# Substitutions in a minibinder against a bacterial Mut7-C RNAse domain-containing protein

The target was a bacterial Mut7-C RNAse domain-containing protein, or possibly one domain of it.

Target sequence: MRVTIIAMKSKPRFLADAMLGKLSTWLRILGWDAEYVKGRPTEELLEKAKEEDRILLTRRQGLEDERLVFVESEILADQLRQLEELYKILTNSEPFSRCIDCNVVLQAVDKAEVKGKVPFYTFQTQQEFSRCPRCNKIFWPGSHHTAMLRKIKGLKES

Starting minibinder: QLSRKEILKMAEDAFDYMDDNFDDDDNEDAIDEILYELEEILEELEENDDDNDKAIALIKDMLDFFADPDSFNMSGSKYYYFVMYFTKLIELLQ

Backbone model:
């Protein structure tokens, strides 16, 4: 049975189960609100997802729910493709807008403020920097991340 | 004595291998692997006759960043920086 994307009125938010850590990191790189939780029973995570208006992503079988997506592949490129079909996570992405660690929206920061806080070549070549308001870590998007995202997307082409 | 094209393929193969084997839940060895691959690529670039100054400068930044345990106190996850830096290196080699 296919999940119908038509009914989505707001941006989807995700809760990733164990074994989906890399997927949750990529969702955050792509700008999606995604939590990652290990060491909990699937039923408990499904309850949490419903309470927080999130979609539970899992590779564990045995439970079916409208808020649960069974991630069919172990391979990241296939996982991203599945979520692209369901939620347009690549098409509607806002790359590097969200902190990978804290899952909060990043704030732009003046380049002068990061001098000495990032590697030398990075500082010389990057013009735009962001900071997480919660953990203060510095992030820098670059045009080459788009090429990498295309490469991951194209792995299915074989 | 590798050509620039061969060094590019070397970097692409290294990235794909490490990405396939990067375990977010258990990555103690991931830093050592990143450093090893970067040293191999750097050696080939320094022996190569082409103008590789930008790629060499980037690899030196990467070596300093990944070898310093304090880097991860300032900056995000190891996987994020692995992807960002390595894909930039691949872009510079094209």

The structures and binding effects described here, however plausible, were computed rather than measured.

## E12D, M74I and Y80R

With E12D, M74I and Y80R, predicted affinity fell. The variant had no reliable bound model, so only the old contacts offered clues. Binder E12 had made no lasting contact and M74 had only grazed target K137, but Y80, on helix 4, had rested against target I29, F96, I100 and F139. A charged arginine probably suited that hydrophobic pocket poorly. The starting design remained the current lead.

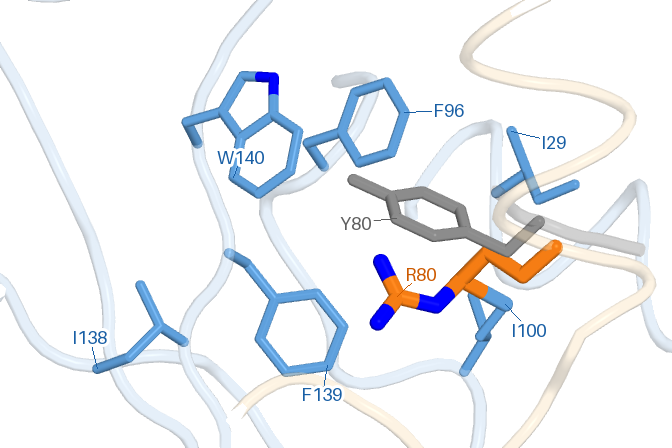
Y80R near target I29, F96, I100 and F139, with the old side chain gray, the new one orange and target residues blue. In every panel, a dashed line is a polar contact in that particular model; the description keeps to bonds found in a majority of the models.

## Y80Q and M84V

The variant carrying Y80Q and M84V was predicted to bind much more weakly. It could not be placed with confidence either. Both substitutions shrank helix 4 side chains that had touched the target: Y80 in the pocket and M84 against target P141. Valine also favors helices less than methionine does, but this pair alone could not show which change mattered.

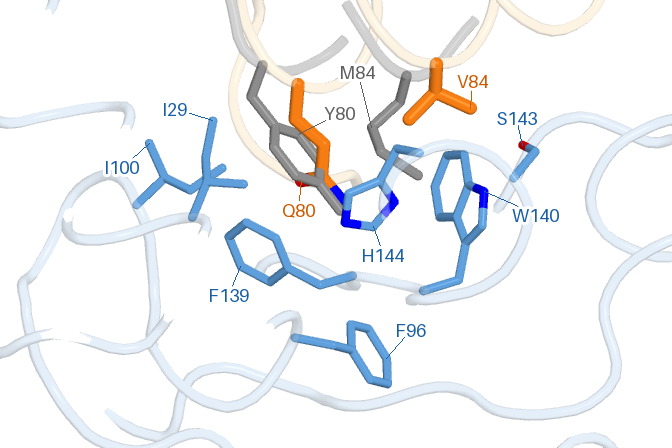
Y80Q and M84V beside target I29, F96, I100, F139 and W140.

## D24H and D61V

Predicted binding was weaker after D24H and D61V. No dependable complex emerged. Binder D24, in a loop, had simply lain against target G21. D61, on helix 3, had packed against target P119 and Y121 and hydrogen-bonded to the backbone of F120, Y121 and T122. A valine side chain cannot make such bonds, so D61V was the likelier cause.

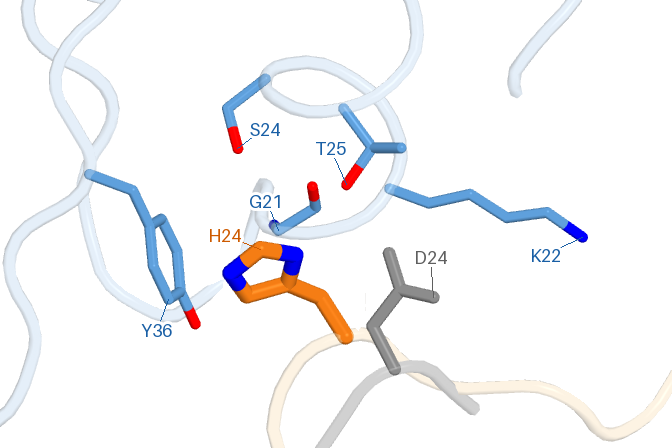
D24H next to target G21, K22, S24 and T25.

## Y80Q and K88D

Combining Y80Q with K88D raised predicted affinity greatly, and this variant became the current lead. Binder Q80 still packed against target I100 and F139, and now hydrogen-bonded to the backbone of R98 and I100. The pocket evidently offered polar partners that a neutral amide could reach. On the same helix, K88 had lacked a steady contact, whereas D88 brushed target Q126 and W140.

The binder also shifted, bringing its loop residue F72 onto target K117, V118 and P119, while D61 lost its bond to target F120 and Y79 its packing on target W26. Neither substitution could take sole credit, but the result cast suspicion on M84V in the earlier pairing.

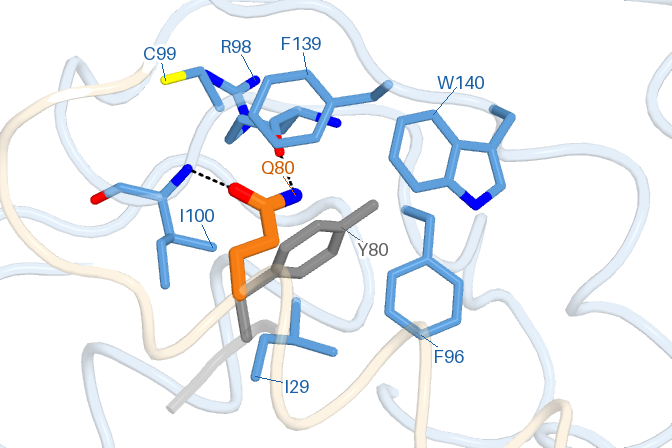
Y80Q among target I29, F96, R98, I100 and F139.

## F15Y, F65N and E91T

Together, F15Y, F65N and E91T were predicted to be very harmful. The binding mode became uncertain. Of the original binder residues, only F65 on helix 3 had a steady target contact, packing on P119. Aromatic rings sit well against proline, and a small polar asparagine would probably have lost that fit, although effects on the binder's own fold were also possible.

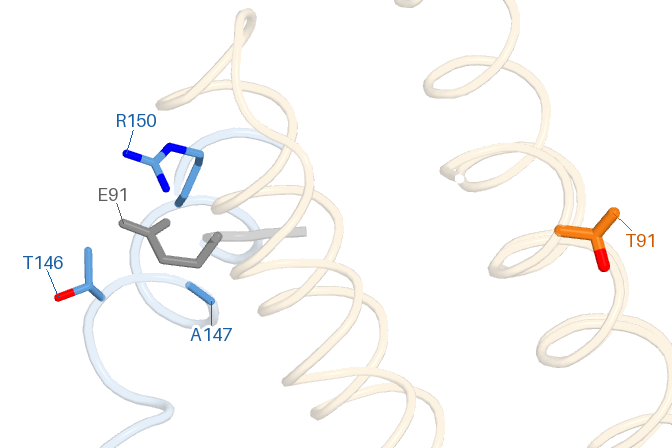
E91T near target T146, A147 and R150, with the variant laid onto the earlier design's pose.

## V83L and M84V

Predicted affinity fell steeply with V83L and M84V. The modelling settled on no convincing arrangement. In the current lead, binder V83 packed against target W26, I29 and F96, and M84 against F96, F139 and W140. A long, flexible methionine can mold itself to such an aromatic surface, whereas valine may have been too short to reach across it.

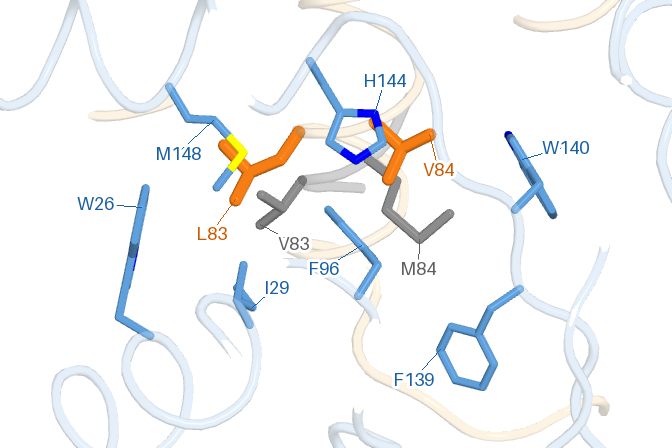
V83L and M84V facing target W26, I29, F96, F139 and W140.

## F65M and Y81V

F65M and Y81V gave far weaker predicted binding. Again there was no trustworthy complex to inspect. Binder F65 had covered target P119, while Y81 on helix 4 had lain along the target from K137 to W140 and hydrogen-bonded to the I138 backbone. Valine offered neither a ring nor a polar group, a plausible explanation, though F65M removed a ring too.

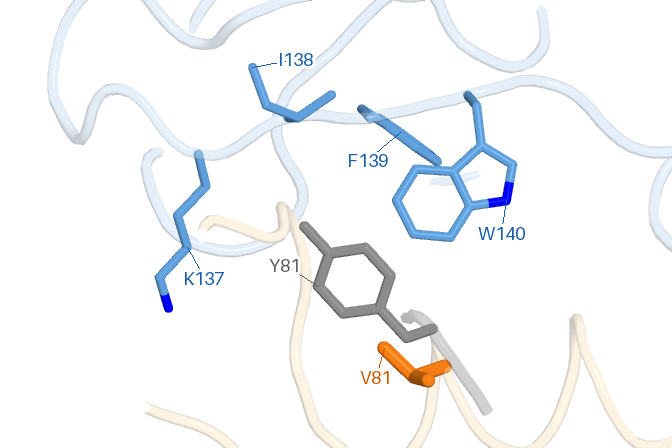
Y81V alongside target K137, I138, F139 and W140.

## F72Y, N73G and V83L

The variant with F72Y, N73G and V83L was predicted to bind more tightly and became the current lead. In the binder loop, Y72 kept the packing on target K117, V118 and P119, and G73 skimmed K137, where asparagine had made no steady contact. L83 met the same target residues as valine, W26, I29 and F96, perhaps filling the space better.

Binder S77 exchanged a backbone hydrogen bond to target K137 for one to D101. Target I29 now packed with binder Q80 instead of Y79, and binder D88 gained a bond to target Q126. The credit could not be divided, but leucine was clearly tolerated at 83, further implicating M84V.

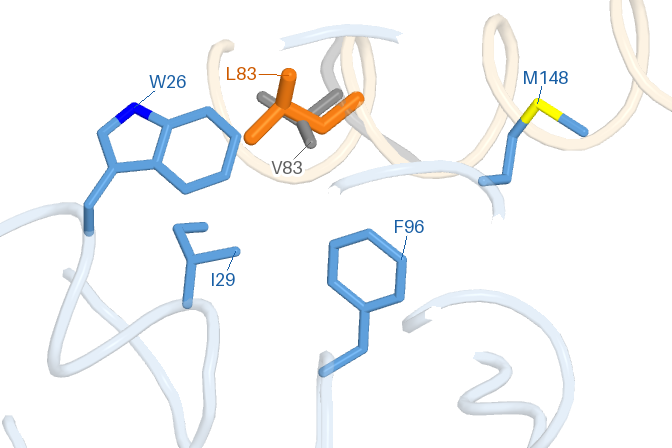
V83L against target W26, I29, F96 and M148.

## K54E and Y81H

K54E with Y81H left predicted affinity essentially unchanged, and the current lead was kept. Binder position 54, on helix 3, only grazed target Y121 with either charge. H81 preserved the hydrogen bond to the target's I138 backbone and the packing on F139 and W140, and added K137, suggesting that another polar ring could stand in for tyrosine. Binder S77 regained its bond to target K137, while D88 lost its bond to Q126.

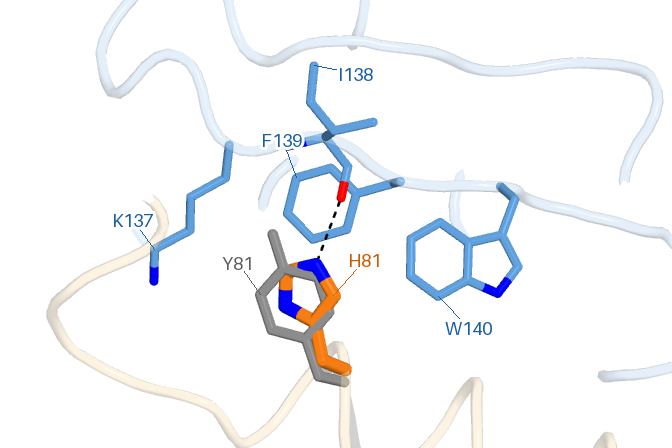
Y81H beside target K137, I138, F139 and W140.

## A57G and Y81H

When A57G accompanied Y81H, predicted binding was weaker. Binder H81 made the same contacts as in the previous variant, which pointed toward A57G. On helix 3, A57 had packed against target Y121, and glycine scarcely reached it. Losing the methyl group may also have loosened the helix. Binder S77 switched its backbone bond from target D101 to K137, and D88 again let go of target Q126.

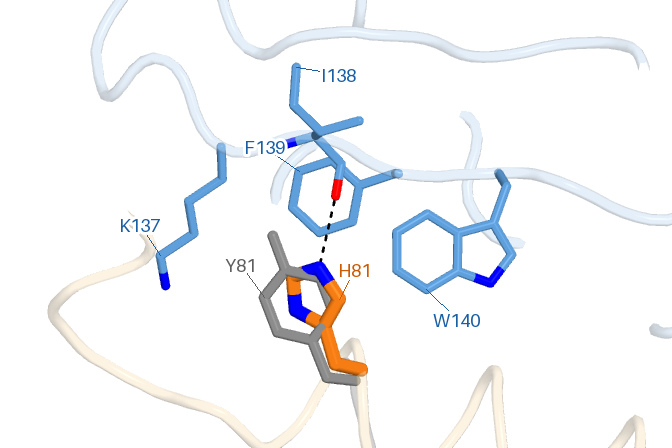
Y81H with the target stretch from K137 to W140.

## N48S and K78S

The pair N48S and K78S was predicted to be harmful. Binder position 48, on helix 2, had no steady target contact before or after. On helix 4, S78 lightly touched target I100, D101 and K137, where lysine had made no lasting contact.

Farther away, binder F15 left target I152, D19 swapped its salt bridge from target K153 to K22, S75 lost a backbone bond to target K137, and Y79 regained target I29. The contacts at the substituted positions did not explain the decline.

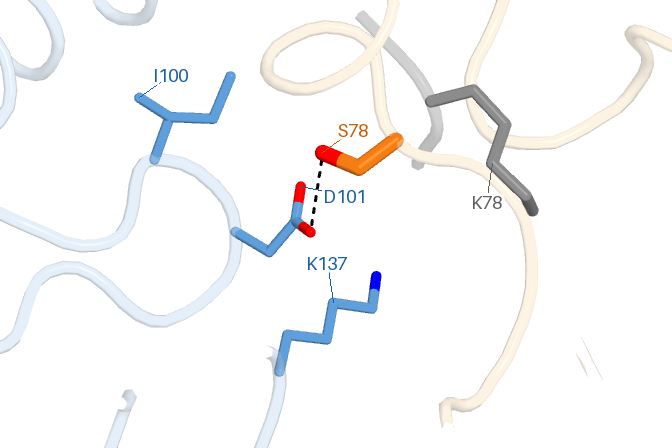
K78S near target I100, D101 and K137.

## L35E, Y81H and M84V

A large fall in predicted affinity followed L35E, Y81H and M84V. No bound position could be assigned reliably. Binder H81 had been tolerated before, whereas M84V again shortened the side chain that covered target F96, F139 and W140. L35, on helix 2, had no steady target contact, but a charge there might have disturbed the binder's fold.

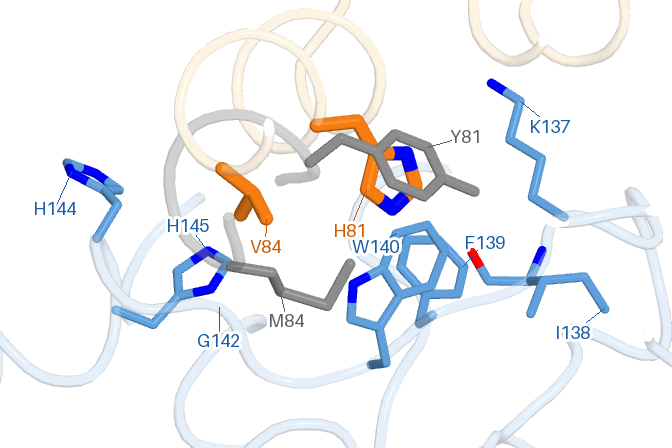
Y81H and M84V near target I138, F139, W140 and H144.

## A57G and F82Q

With A57G and F82Q, the binder was predicted to bind far more weakly. G57 again all but lost target Y121. Binder position 82 made no steady target contact as either residue, so phenylalanine may have served to support helix 4 from within.

Binder F15, D19 and M74 lost their contacts with target I152, K153 and I138, respectively. New contacts from binder S77 to target D101 and K137, and from M84 to target H144, evidently did not compensate.

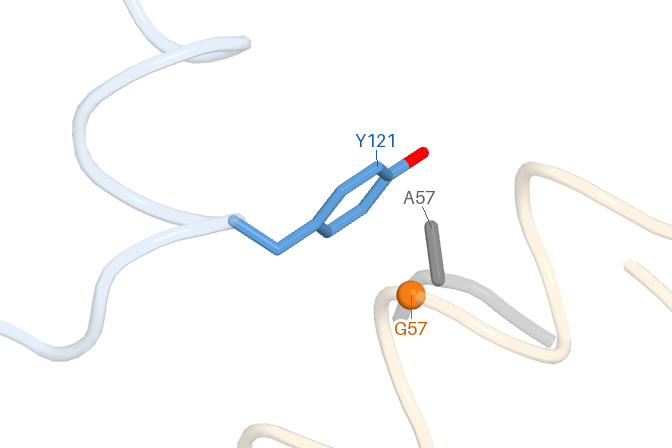
A57G opposite target Y121.

## F15K, A57G and E91Q

Predicted binding was much weaker for F15K, A57G and E91Q. The binder adopted a different pose. F15, on helix 1, had packed against target I152, whereas lysine found no steady partner. G57 hardly touched target Y121, and Q91 lost the glancing contacts of E91 with target H144 and M148. Removing hydrophobic contacts from separate helices may have let the binder move.

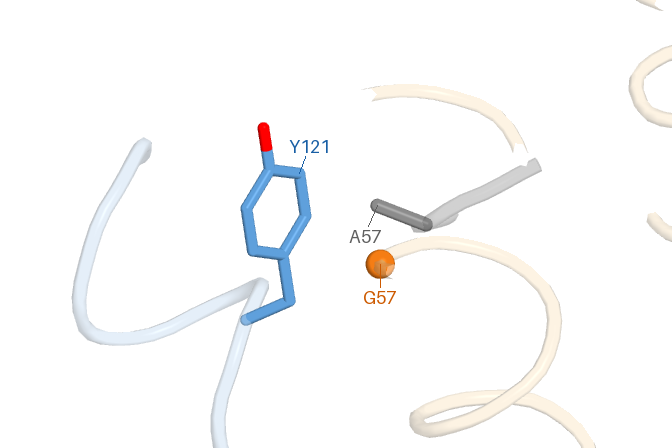
A57G close to target Y121.

## L58K and Y81F

L58K and Y81F lowered predicted affinity sharply. Binder K58, on helix 3, still packed against target Y121, though it placed a charge where leucine had been. F81 touched target K137 and F139 but lost both W140 and the hydrogen bond to the I138 backbone. Binder Q80 also lost target I29, and D88 its bonds to target Q126 and H145. The contrast with histidine suggested that position 81 needed a polar group on its ring, but L58K could have contributed.

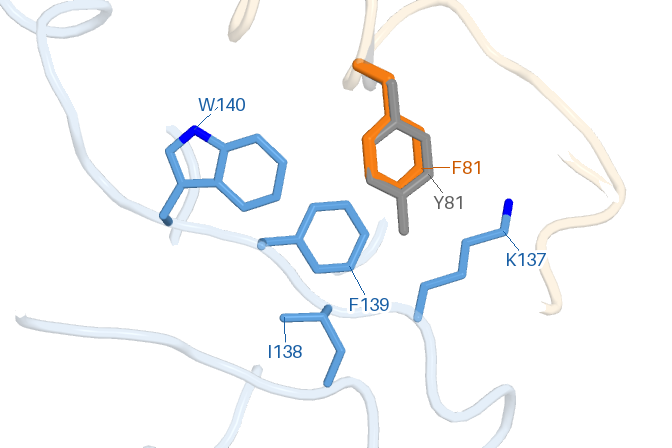
Y81F beside target K137, I138, F139 and W140.

## D24N, A57D and D61P

The combination of D24N, A57D and D61P was predicted to be severely harmful. Binder position 24 had no steady target contact either way. D57 lost target Y121, and P61 lost the packing on P119 and Y121 along with the hydrogen bonds to Y121 and T122. Proline probably distorted helix 3 as well.

The binder shifted, and its L58, F15 and D19 parted from target Y121, I152 and K153, despite new contacts from S77, M84 and D88 to target D101, H144 and S143.

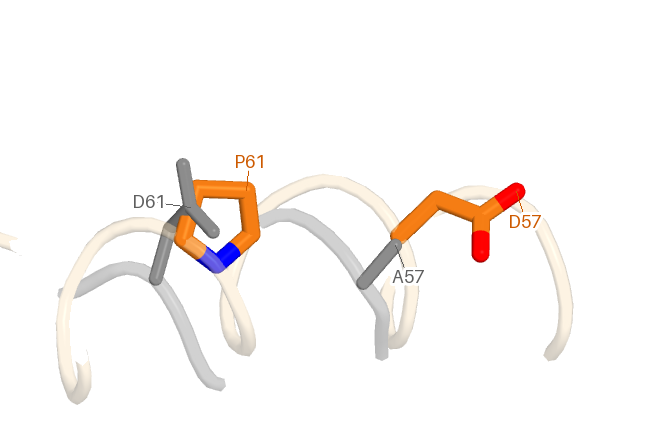
D61P and A57D, with the old binder laid onto the new pose and no target residue close enough to be drawn.

## The final design

The best design carried Y80Q and K88D together with F72Y, N73G and V83L. It was predicted to bind far more tightly than the starting design, with a confidently modelled interface.

Final sequence: QLSRKEILKMAEDAFDYMDDNFDDDDNEDAIDEILYELEEILEELEENDDDNDKAIALIKDMLDFFADPDSYGMSGSKYQYFLMYFTDLIELLQ

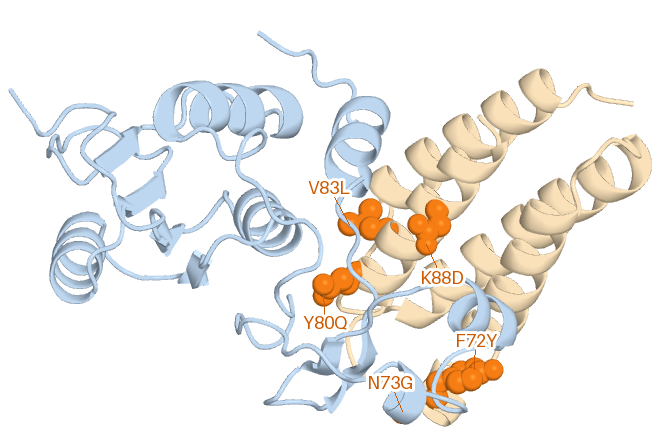
The final complex, with the target pale blue, the binder pale orange and the side chains that differ from the start as orange spheres.

## What the predictions favored

Binder helix 4 carried much of the modelled interface. The predictions favored glutamine at 80, bonding to the backbone of target R98 and I100, and a hydrogen-bonding ring at 81, tyrosine or histidine, beside target I138. Leucine at 83 and methionine at 84 covered the hydrophobic surface of target W26, I29, F96, F139 and W140. Around them, binder Y79, Y85 and D88 supplied hydrogen bonds to target W26, T122, Q126 and H145.

Against the target stretch from K117 to T122, the favored binder had nonpolar A57 and L58, a hydrogen-bonding aspartate at 61, and aromatic rings at 65 and 72. On helix 1, F15 and D19 added packing on target I152 and a salt bridge to K153.

The predictions argued most consistently against valine at binder position 84 and glycine at 57. Replacing D61 or F65, putting arginine at 80, or removing the polar group at 81 also accompanied weaker predicted binding. Every variant combined substitutions, so these single-position preferences remained inferences.